The binder covers two neighboring surfaces of a DUF222 domain-containing protein from Mycolicibacterium. One is a helical patch of aromatic and aliphatic side chains, bordered by a loop and by charged residues. The other is a short strand at the target's N-terminus.

Target sequence: MTVLHQPGCNTARPDWITGVAAKLALREGRHDSARDMEIMGWCRAAAMQFVDARIRAFVPLLVERIVSDRIRRERDRRR

Starting design, a 91-residue minibinder: SNNLSPIDRRLLALARDVFQDIANRLAARHGRTVTIEAEAIGEEAVLYITVFDPKKGTTKEYKAKFNIEIPETSDEIERFFDRSLFPPPNQ

Predicted structure:
């Protein structure tokens, strides 16, 4: 059994939602400020789903997944 | 863990799905079988990772705790596992 330690142990980041939204916007590649604000709103809404969770470690990852899935579904509906 | 709140149970279930998707991509990239299970211990989540090498018939087991206060995306987590589970050859 090998124990893995996550790299980059840093102090708390007070606005992790902005970071996740920026990474999602970069991945999409549109570089459109209106779209950036839309993605931010979706990230904030997704984060609210877990506001009462006590296990906090995965919340940013789940927000990323939820919003990424929404972006993908939106793209697929255009077909 | 039987004392998880409903929201924490849902959180772990969703996280398991995300980590299994990452594991599947790593498995395909490296020709291995990768399984990830998540468990709650107190307010922490713990991952148990199993890597099976079919060519050697060997299994390696890993344990990871995520106590990150900085947001990470699935791509960043995948890169961390790629380096940790499949390090480049020494020398």
């Amino acid at each position: 059994m090998t124990v893995l330690h996550q790299p980059g142990c840093n102090t708390a980041r007070p606005d992790w939602i902005t970071g996740v939204a920026a990474k999602l916007a970069l991945r999409e590649g549109r570089h459109d400020s209106a779209r950036d604000m839309e993605i931010m709103g979706w990230c904030r809404a997704a984060a609210m789903q877990f506001v009462d969770a006590r296990i906090r470690a995965f919340v940013p990852l789940l927000v990323e997944r939820i919003v990424s899935d929404r972006i993908r579904r939106e793209r697929d509906r255009r077909r | 863990s039987n004392n998880l709140s409903p929201i924490d149970r849902r959180l772990l279930a969703l996280a398991r799905d995300v980590f299994q998707d990452i594991a599947n991509r790593l498995a395909a990239r490296h020709g291995r079988t990768v399984t990830i299970e998540a468990e709650a211990i107190g307010e922490e989540a713990v991952l148990y990772i199993t890597v099976f090498d079919p060519k050697k018939g060997t299994t390696k087991e890993y344990k990871a705790k995520f106590n990150i206060e900085i947001p990470e995306t699935s791509d960043e987590i995948e890169r961390f596992f790629d380096r940790s589970l499949f390090p480049p050859p020494n020398q």

At the start, the binder's first helix lies across the target's F50, I55, F58, L61 and L62. Its third strand pairs with the target's T2 and L4, and its second helix reaches the target's L4, K23 and E64. All structures and binding changes here are a model's predictions rather than experimental observations.

Every mutation is in the binder, and each mutant is built on and compared with the current lead, initially the starting design.

## F66V and P71V

This mutant combines F66V with P71V and is predicted to bind much more weakly. F66, in the third strand, touches the target's Q6 and F58, while the smaller valine reaches only F58. Loop position 71 loses the target's R13. The binder also shifts and loosens its strand pairing, so the cost may extend beyond either side chain.

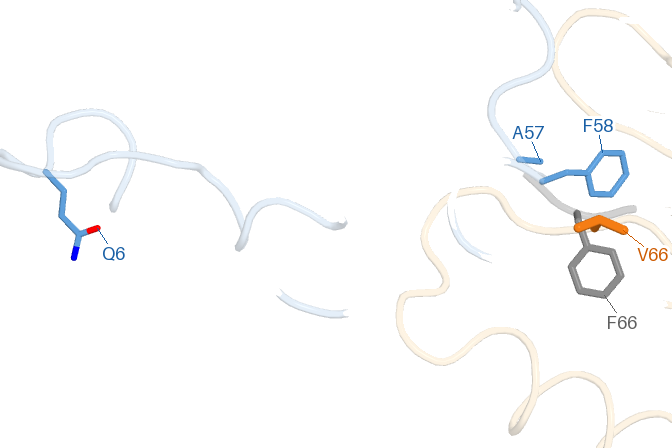
F66V beside the target's Q6, A57 and F58, with the old side chain gray, the new one orange and target residues blue. Each close-up shows one of several predicted models, with close polar atoms joined by dashes; a bond that most other predictions lack is treated as absent in the text.

## L11Y and F66I

Together, L11Y and F66I are computed to be unfavorable. L11, in the first helix, nestles among the target's F50, I55, F58 and L62. Tyrosine keeps only F50 of these, instead touching A53 and hydrogen bonding to Q49's backbone. I66 merely grazes the target. Both changes plausibly weaken hydrophobic packing.

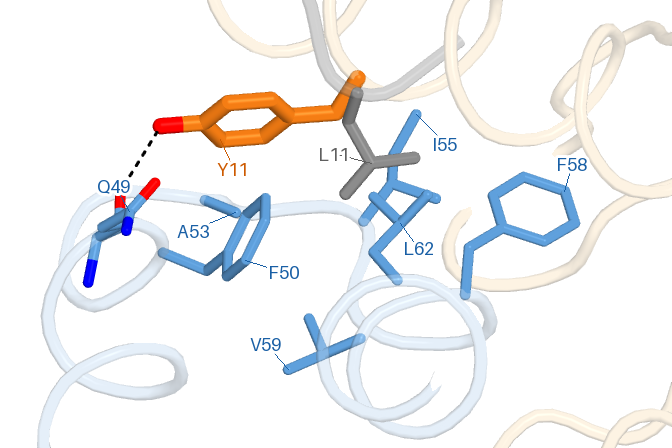
L11Y with the target's Q49, F50, I55, F58 and L62.

## E43D and E61F

With E43D and E61F, predicted binding is essentially unchanged, and the current lead stays. Loop residue 43 goes from touching the target's R54 to forming a salt bridge with it. Strand residue 61 still contacts the target's M1 and keeps its backbone hydrogen bond to T2, which needs no particular side chain.

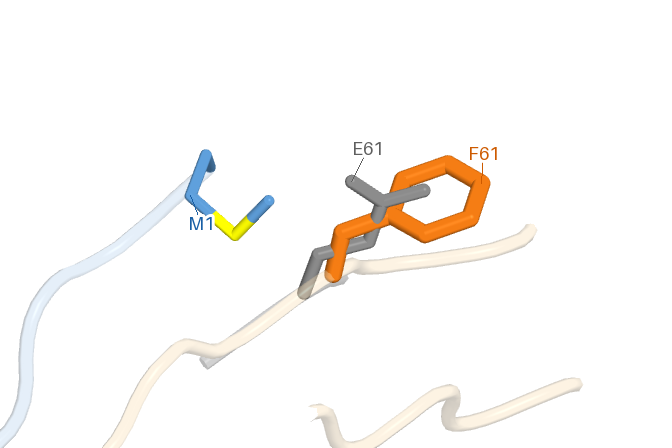
E61F next to the target's M1.

## A15I and E43D

Pairing A15I with E43D is predicted to impair binding. A15, in the first helix, rests against the target's F58. Isoleucine also reaches L62, but the binder's L11 loses F58, suggesting crowding. D43 touches the target's R54 without a salt bridge this time. Since E43D appeared in a neutral mutant, A15I is the likelier cause.

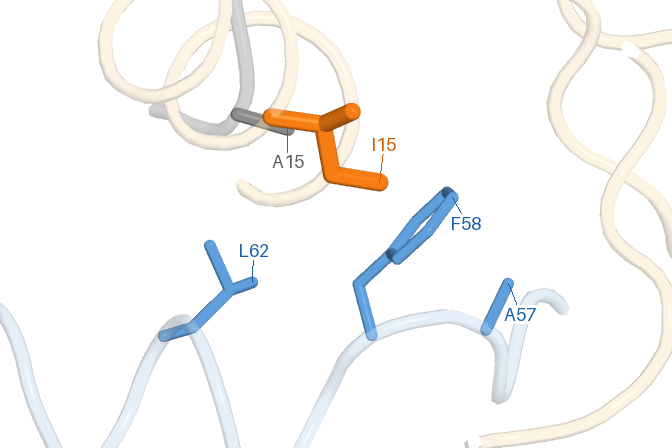
A15I among the target's A57, F58 and L62.

## I7N and D21Y

The mutant carrying I7N and D21Y is predicted to bind more weakly. Both sit in the first helix. I7 covers the target's F50 and A53, whereas polar asparagine only skims the surface. Uncharged tyrosine cannot keep D21's salt bridge to the target's R65. Either loss could explain the result.

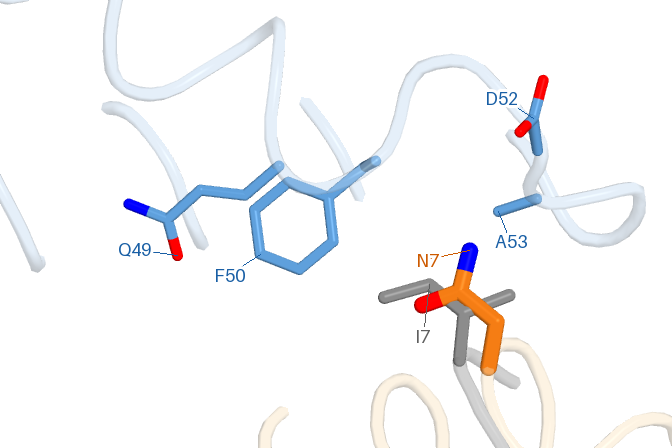
I7N near the target's Q49, F50, D52 and A53.

## L12F and S74P

L12F with S74P is computed to be unfavorable. In the first helix, F12 leans on the target's I55 and F58, which leucine only brushed. In the second, S74 hydrogen bonds to the target's E64, while proline simply rests against P60, L61 and E64. Proline has neither a hydroxyl nor a backbone NH, and the added packing may not repay that loss.

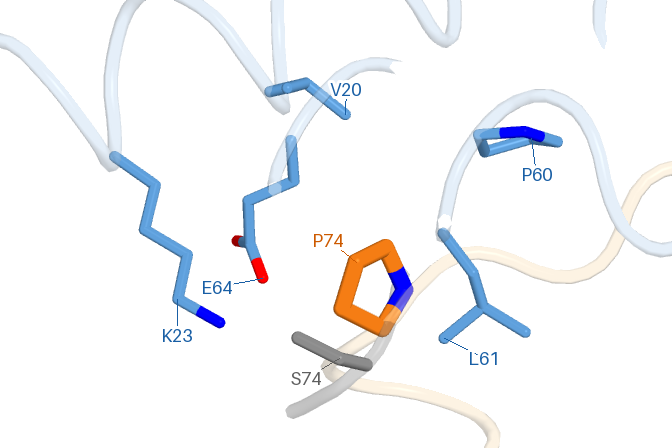
S74P with the target's P60, L61 and E64, the old binder overlaid on the new pose.

## A15K and F66I

A15K and F66I together are predicted to impair binding severely. The model cannot place this binder reliably, so its new contacts are unknown. Both original residues touch the target's F58, and a long, charged lysine would plausibly fit poorly against that ring.

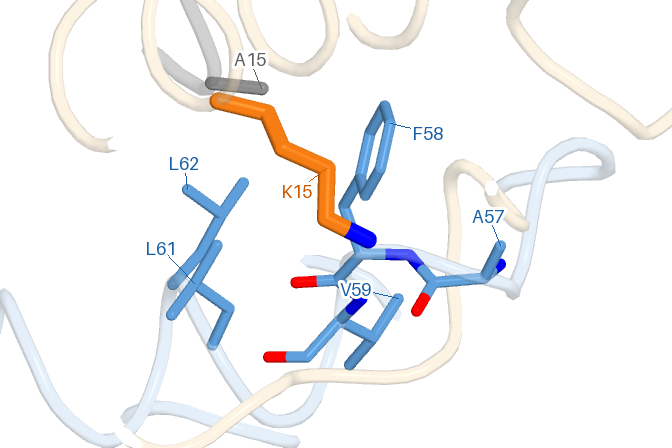
A15K near the target's F58, L61 and L62, with the mutant overlaid on the earlier design's pose.

## D8E and L85F

Weaker binding is predicted for D8E with L85F. D8, in the first helix, hydrogen bonds to the backbone of the target's R54 and I55. The longer glutamate gains a salt bridge to R54 but loses I55, and the binder's I7 and L14 leave the target's F50. F85, in the second helix, packs more closely on the target's L4, apparently without compensating.

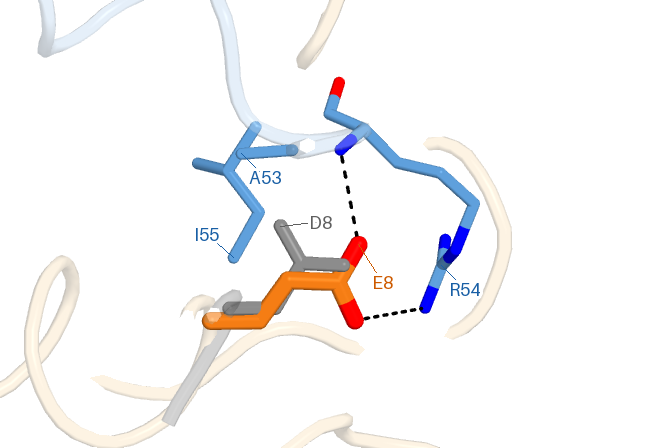
D8E beside the target's A53, R54 and I55.

## Y62V and F81H

Y62V and F81H leave predicted binding about the same, so neither is kept. Strand residue 62 loses the target's T2 and L4, and second-helix residue 81 also loses L4. Meanwhile, the binder's I68 and E72 gain backbone hydrogen bonds to the target's R56 and A57, which may offset the lost packing.

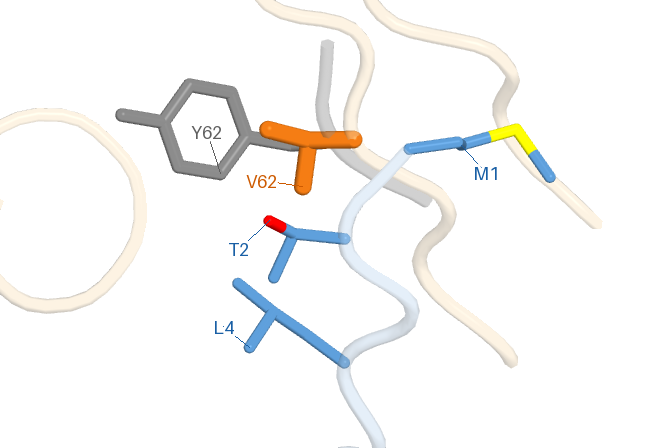
Y62V with the target's M1, T2 and L4.

## A15Y and Y62H

The combination of A15Y and Y62H is computed to be strongly unfavorable. Y15 touches the target's F58 and L62 and hydrogen bonds to nearby backbone, but the binder's L11 loses I55 and F58. As with isoleucine, extra bulk here seems to displace a neighbor. H62 keeps the target's L4 but loses T2.

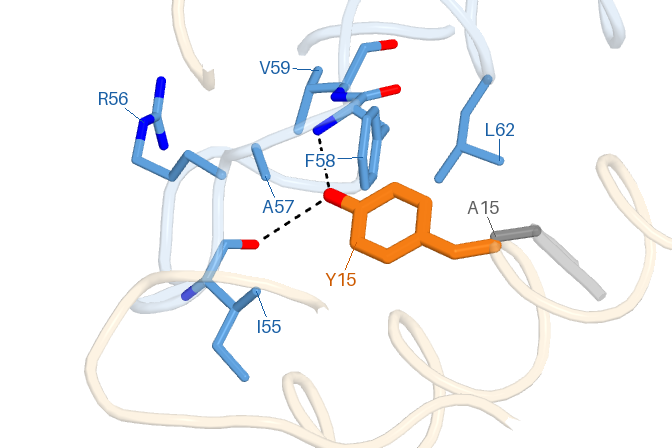
A15Y among the target's I55, F58, V59 and L62.

## I70K and R83W

I70K plus R83W is predicted to improve binding, and this mutant becomes the current lead. Neither original residue contacts the target consistently. K70, in a loop, now touches the target's T11, while W83, in the second helix, stays clear. Elsewhere, the binder's L12 meets the target's F58, and G42 and I68 hydrogen bond to R54 and R56. The benefit may be indirect, and neither mutation can be credited alone.

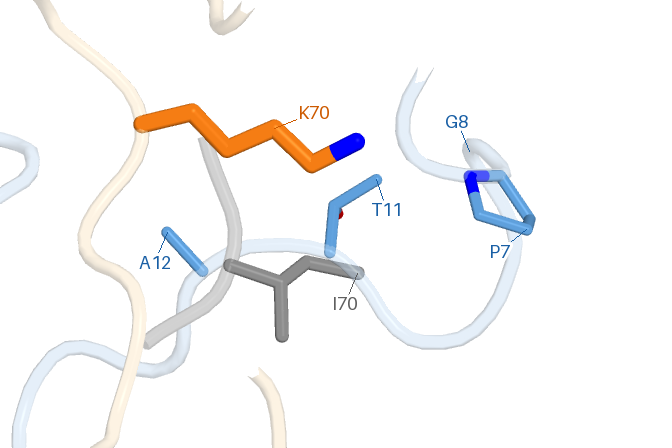
I70K near the target's P7, T11 and A12, the old binder overlaid on the new pose.

## F19M and K63E

Adding F19M and K63E gives a mutant predicted to bind more tightly, and both carry forward into the current lead. In the first helix, flexible methionine keeps phenylalanine's contacts with the target's F58 and L61. In the third strand, glutamate preserves the backbone bonds to the target's T2 and L4 and adds contact with V3. These small differences do not clearly explain the gain.

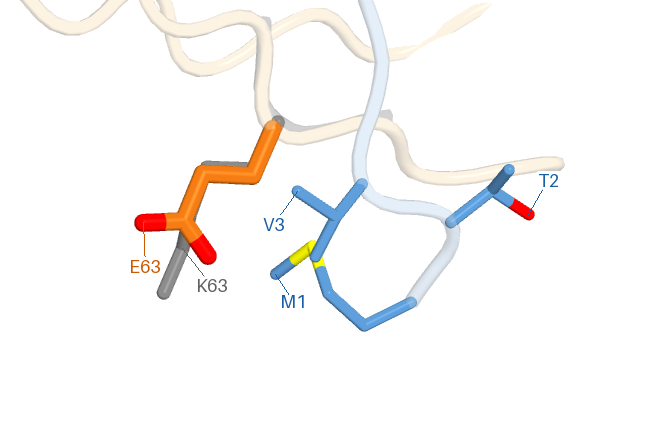
K63E alongside the target's M1, T2 and V3.

## E72M and F80K

E72M with F80K is predicted to impair binding. Loop residue 72 keeps its backbone bond to the target's A57. F80, in the second helix, covers the target's L4 and H5, but lysine makes no lasting contact, and the binder's E61 and Y62 lose their hold on the target's strand. The aromatic ring may help secure that pairing.

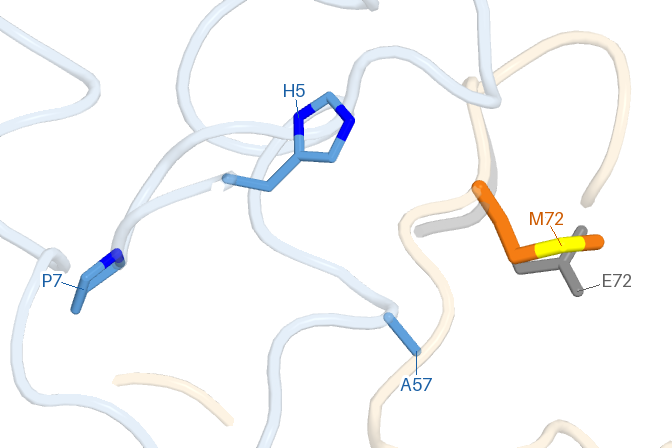
E72M with the target's H5, P7 and A57.

## L12H and D75E

For L12H with D75E, much weaker binding is predicted, with no reliable bound arrangement to inspect. In the current lead, L12 sits on the target's I55 and F58, and second-helix D75 forms a salt bridge with K23. Polar histidine may suit that oily patch poorly, though the longer acid could also contribute.

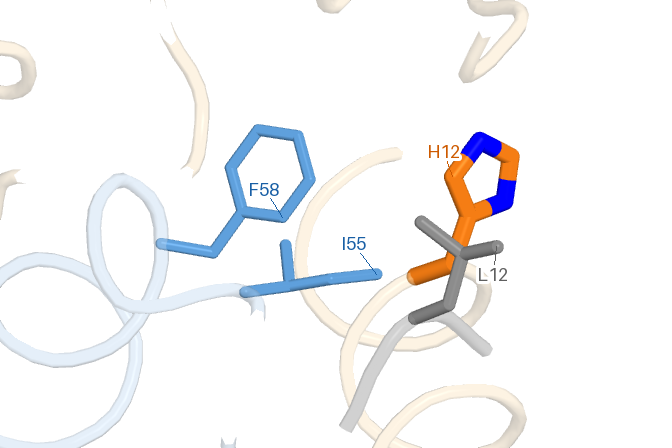
L12H beside the target's I55 and F58.

## L4M and I77R

L4M and I77R are computed to be unfavorable together. The binder's loop residue 4 only grazes the target's I55 before and after, and second-helix residue 77 loses a faint contact with L61. The binder shifts, loosening the strand pairing and bringing its R25 near the target's R65. That repulsion may contribute, but the mutated residues' own contacts explain little.

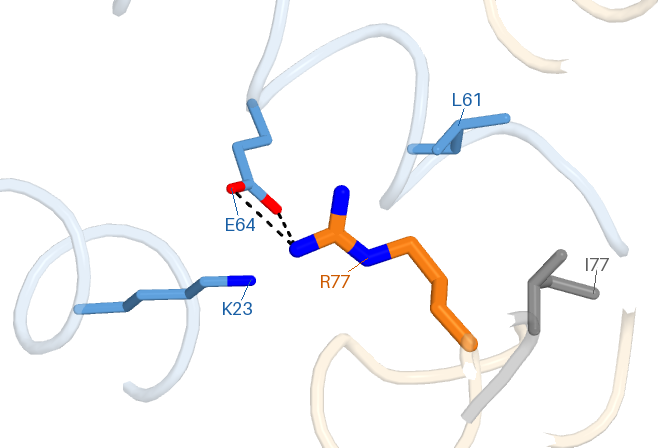
I77R near the target's K23, L61 and E64.

## E63S and F80N

The E63S and F80N mutant is predicted to bind more weakly. Serine loses E63's backbone bonds to the target's T2 and L4, along with its V3 contact. Asparagine loses F80's packing on the target's L4 and H5. As with F80K, removing the ring coincides with a frayed strand pairing, although serine's lower strand preference could also matter.

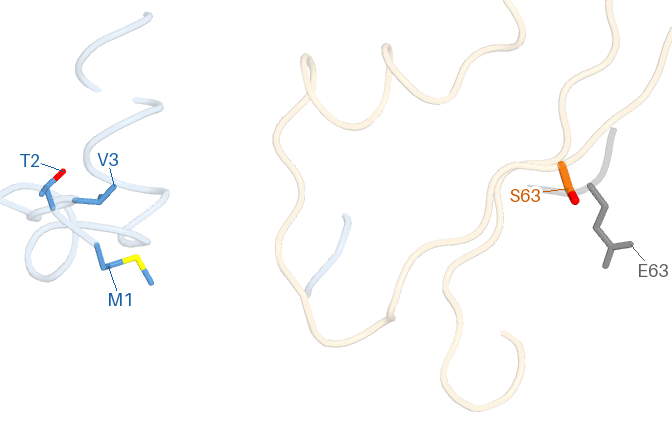
E63S alongside the target's M1, T2 and V3.

## The final design

The best design carries F19M, K63E, I70K and R83W. It is predicted to bind much more tightly than the start, with a confidently modelled interface.

Final sequence: SNNLSPIDRRLLALARDVMQDIANRLAARHGRTVTIEAEAIGEEAVLYITVFDPKKGTTKEYEAKFNIEKPETSDEIERFFDWSLFPPPNQ

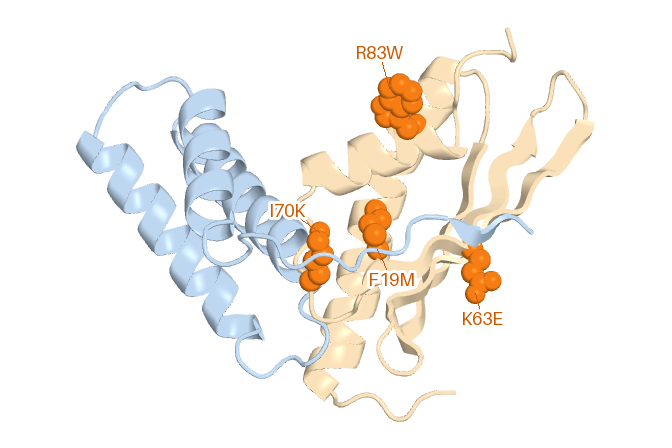
The final complex, with the target pale blue, the binder pale orange and side chains changed from the start as orange spheres.

## What this target wants

Because mutations came in pairs, preferences at single positions are inferences. Over the target's F50, I55, F58, L61 and L62, the predictions favor hydrophobic binder residues such as I7, L11, L12 and M19, around a small A15. Every larger residue tried at 15 came with weaker predicted binding, as did more polar ones at 7, 11 or 12.

Along the target's T2 to L4, they favor intact backbone pairing with binder residues 61, 63 and 65, backed by aromatic F80. Side chains at 61, 62 and 81 look more forgiving. F66 appears worth keeping, although it makes no steady target contact in the final model.

At the edges, the predictions favor short polar binder residues: D8 against the backbone of the target's R54 and I55, D21 with R65, S74 with E64, and D75 with K23. They argue against crowding the target's F58 or gaining a new contact at the expense of the surrounding packing.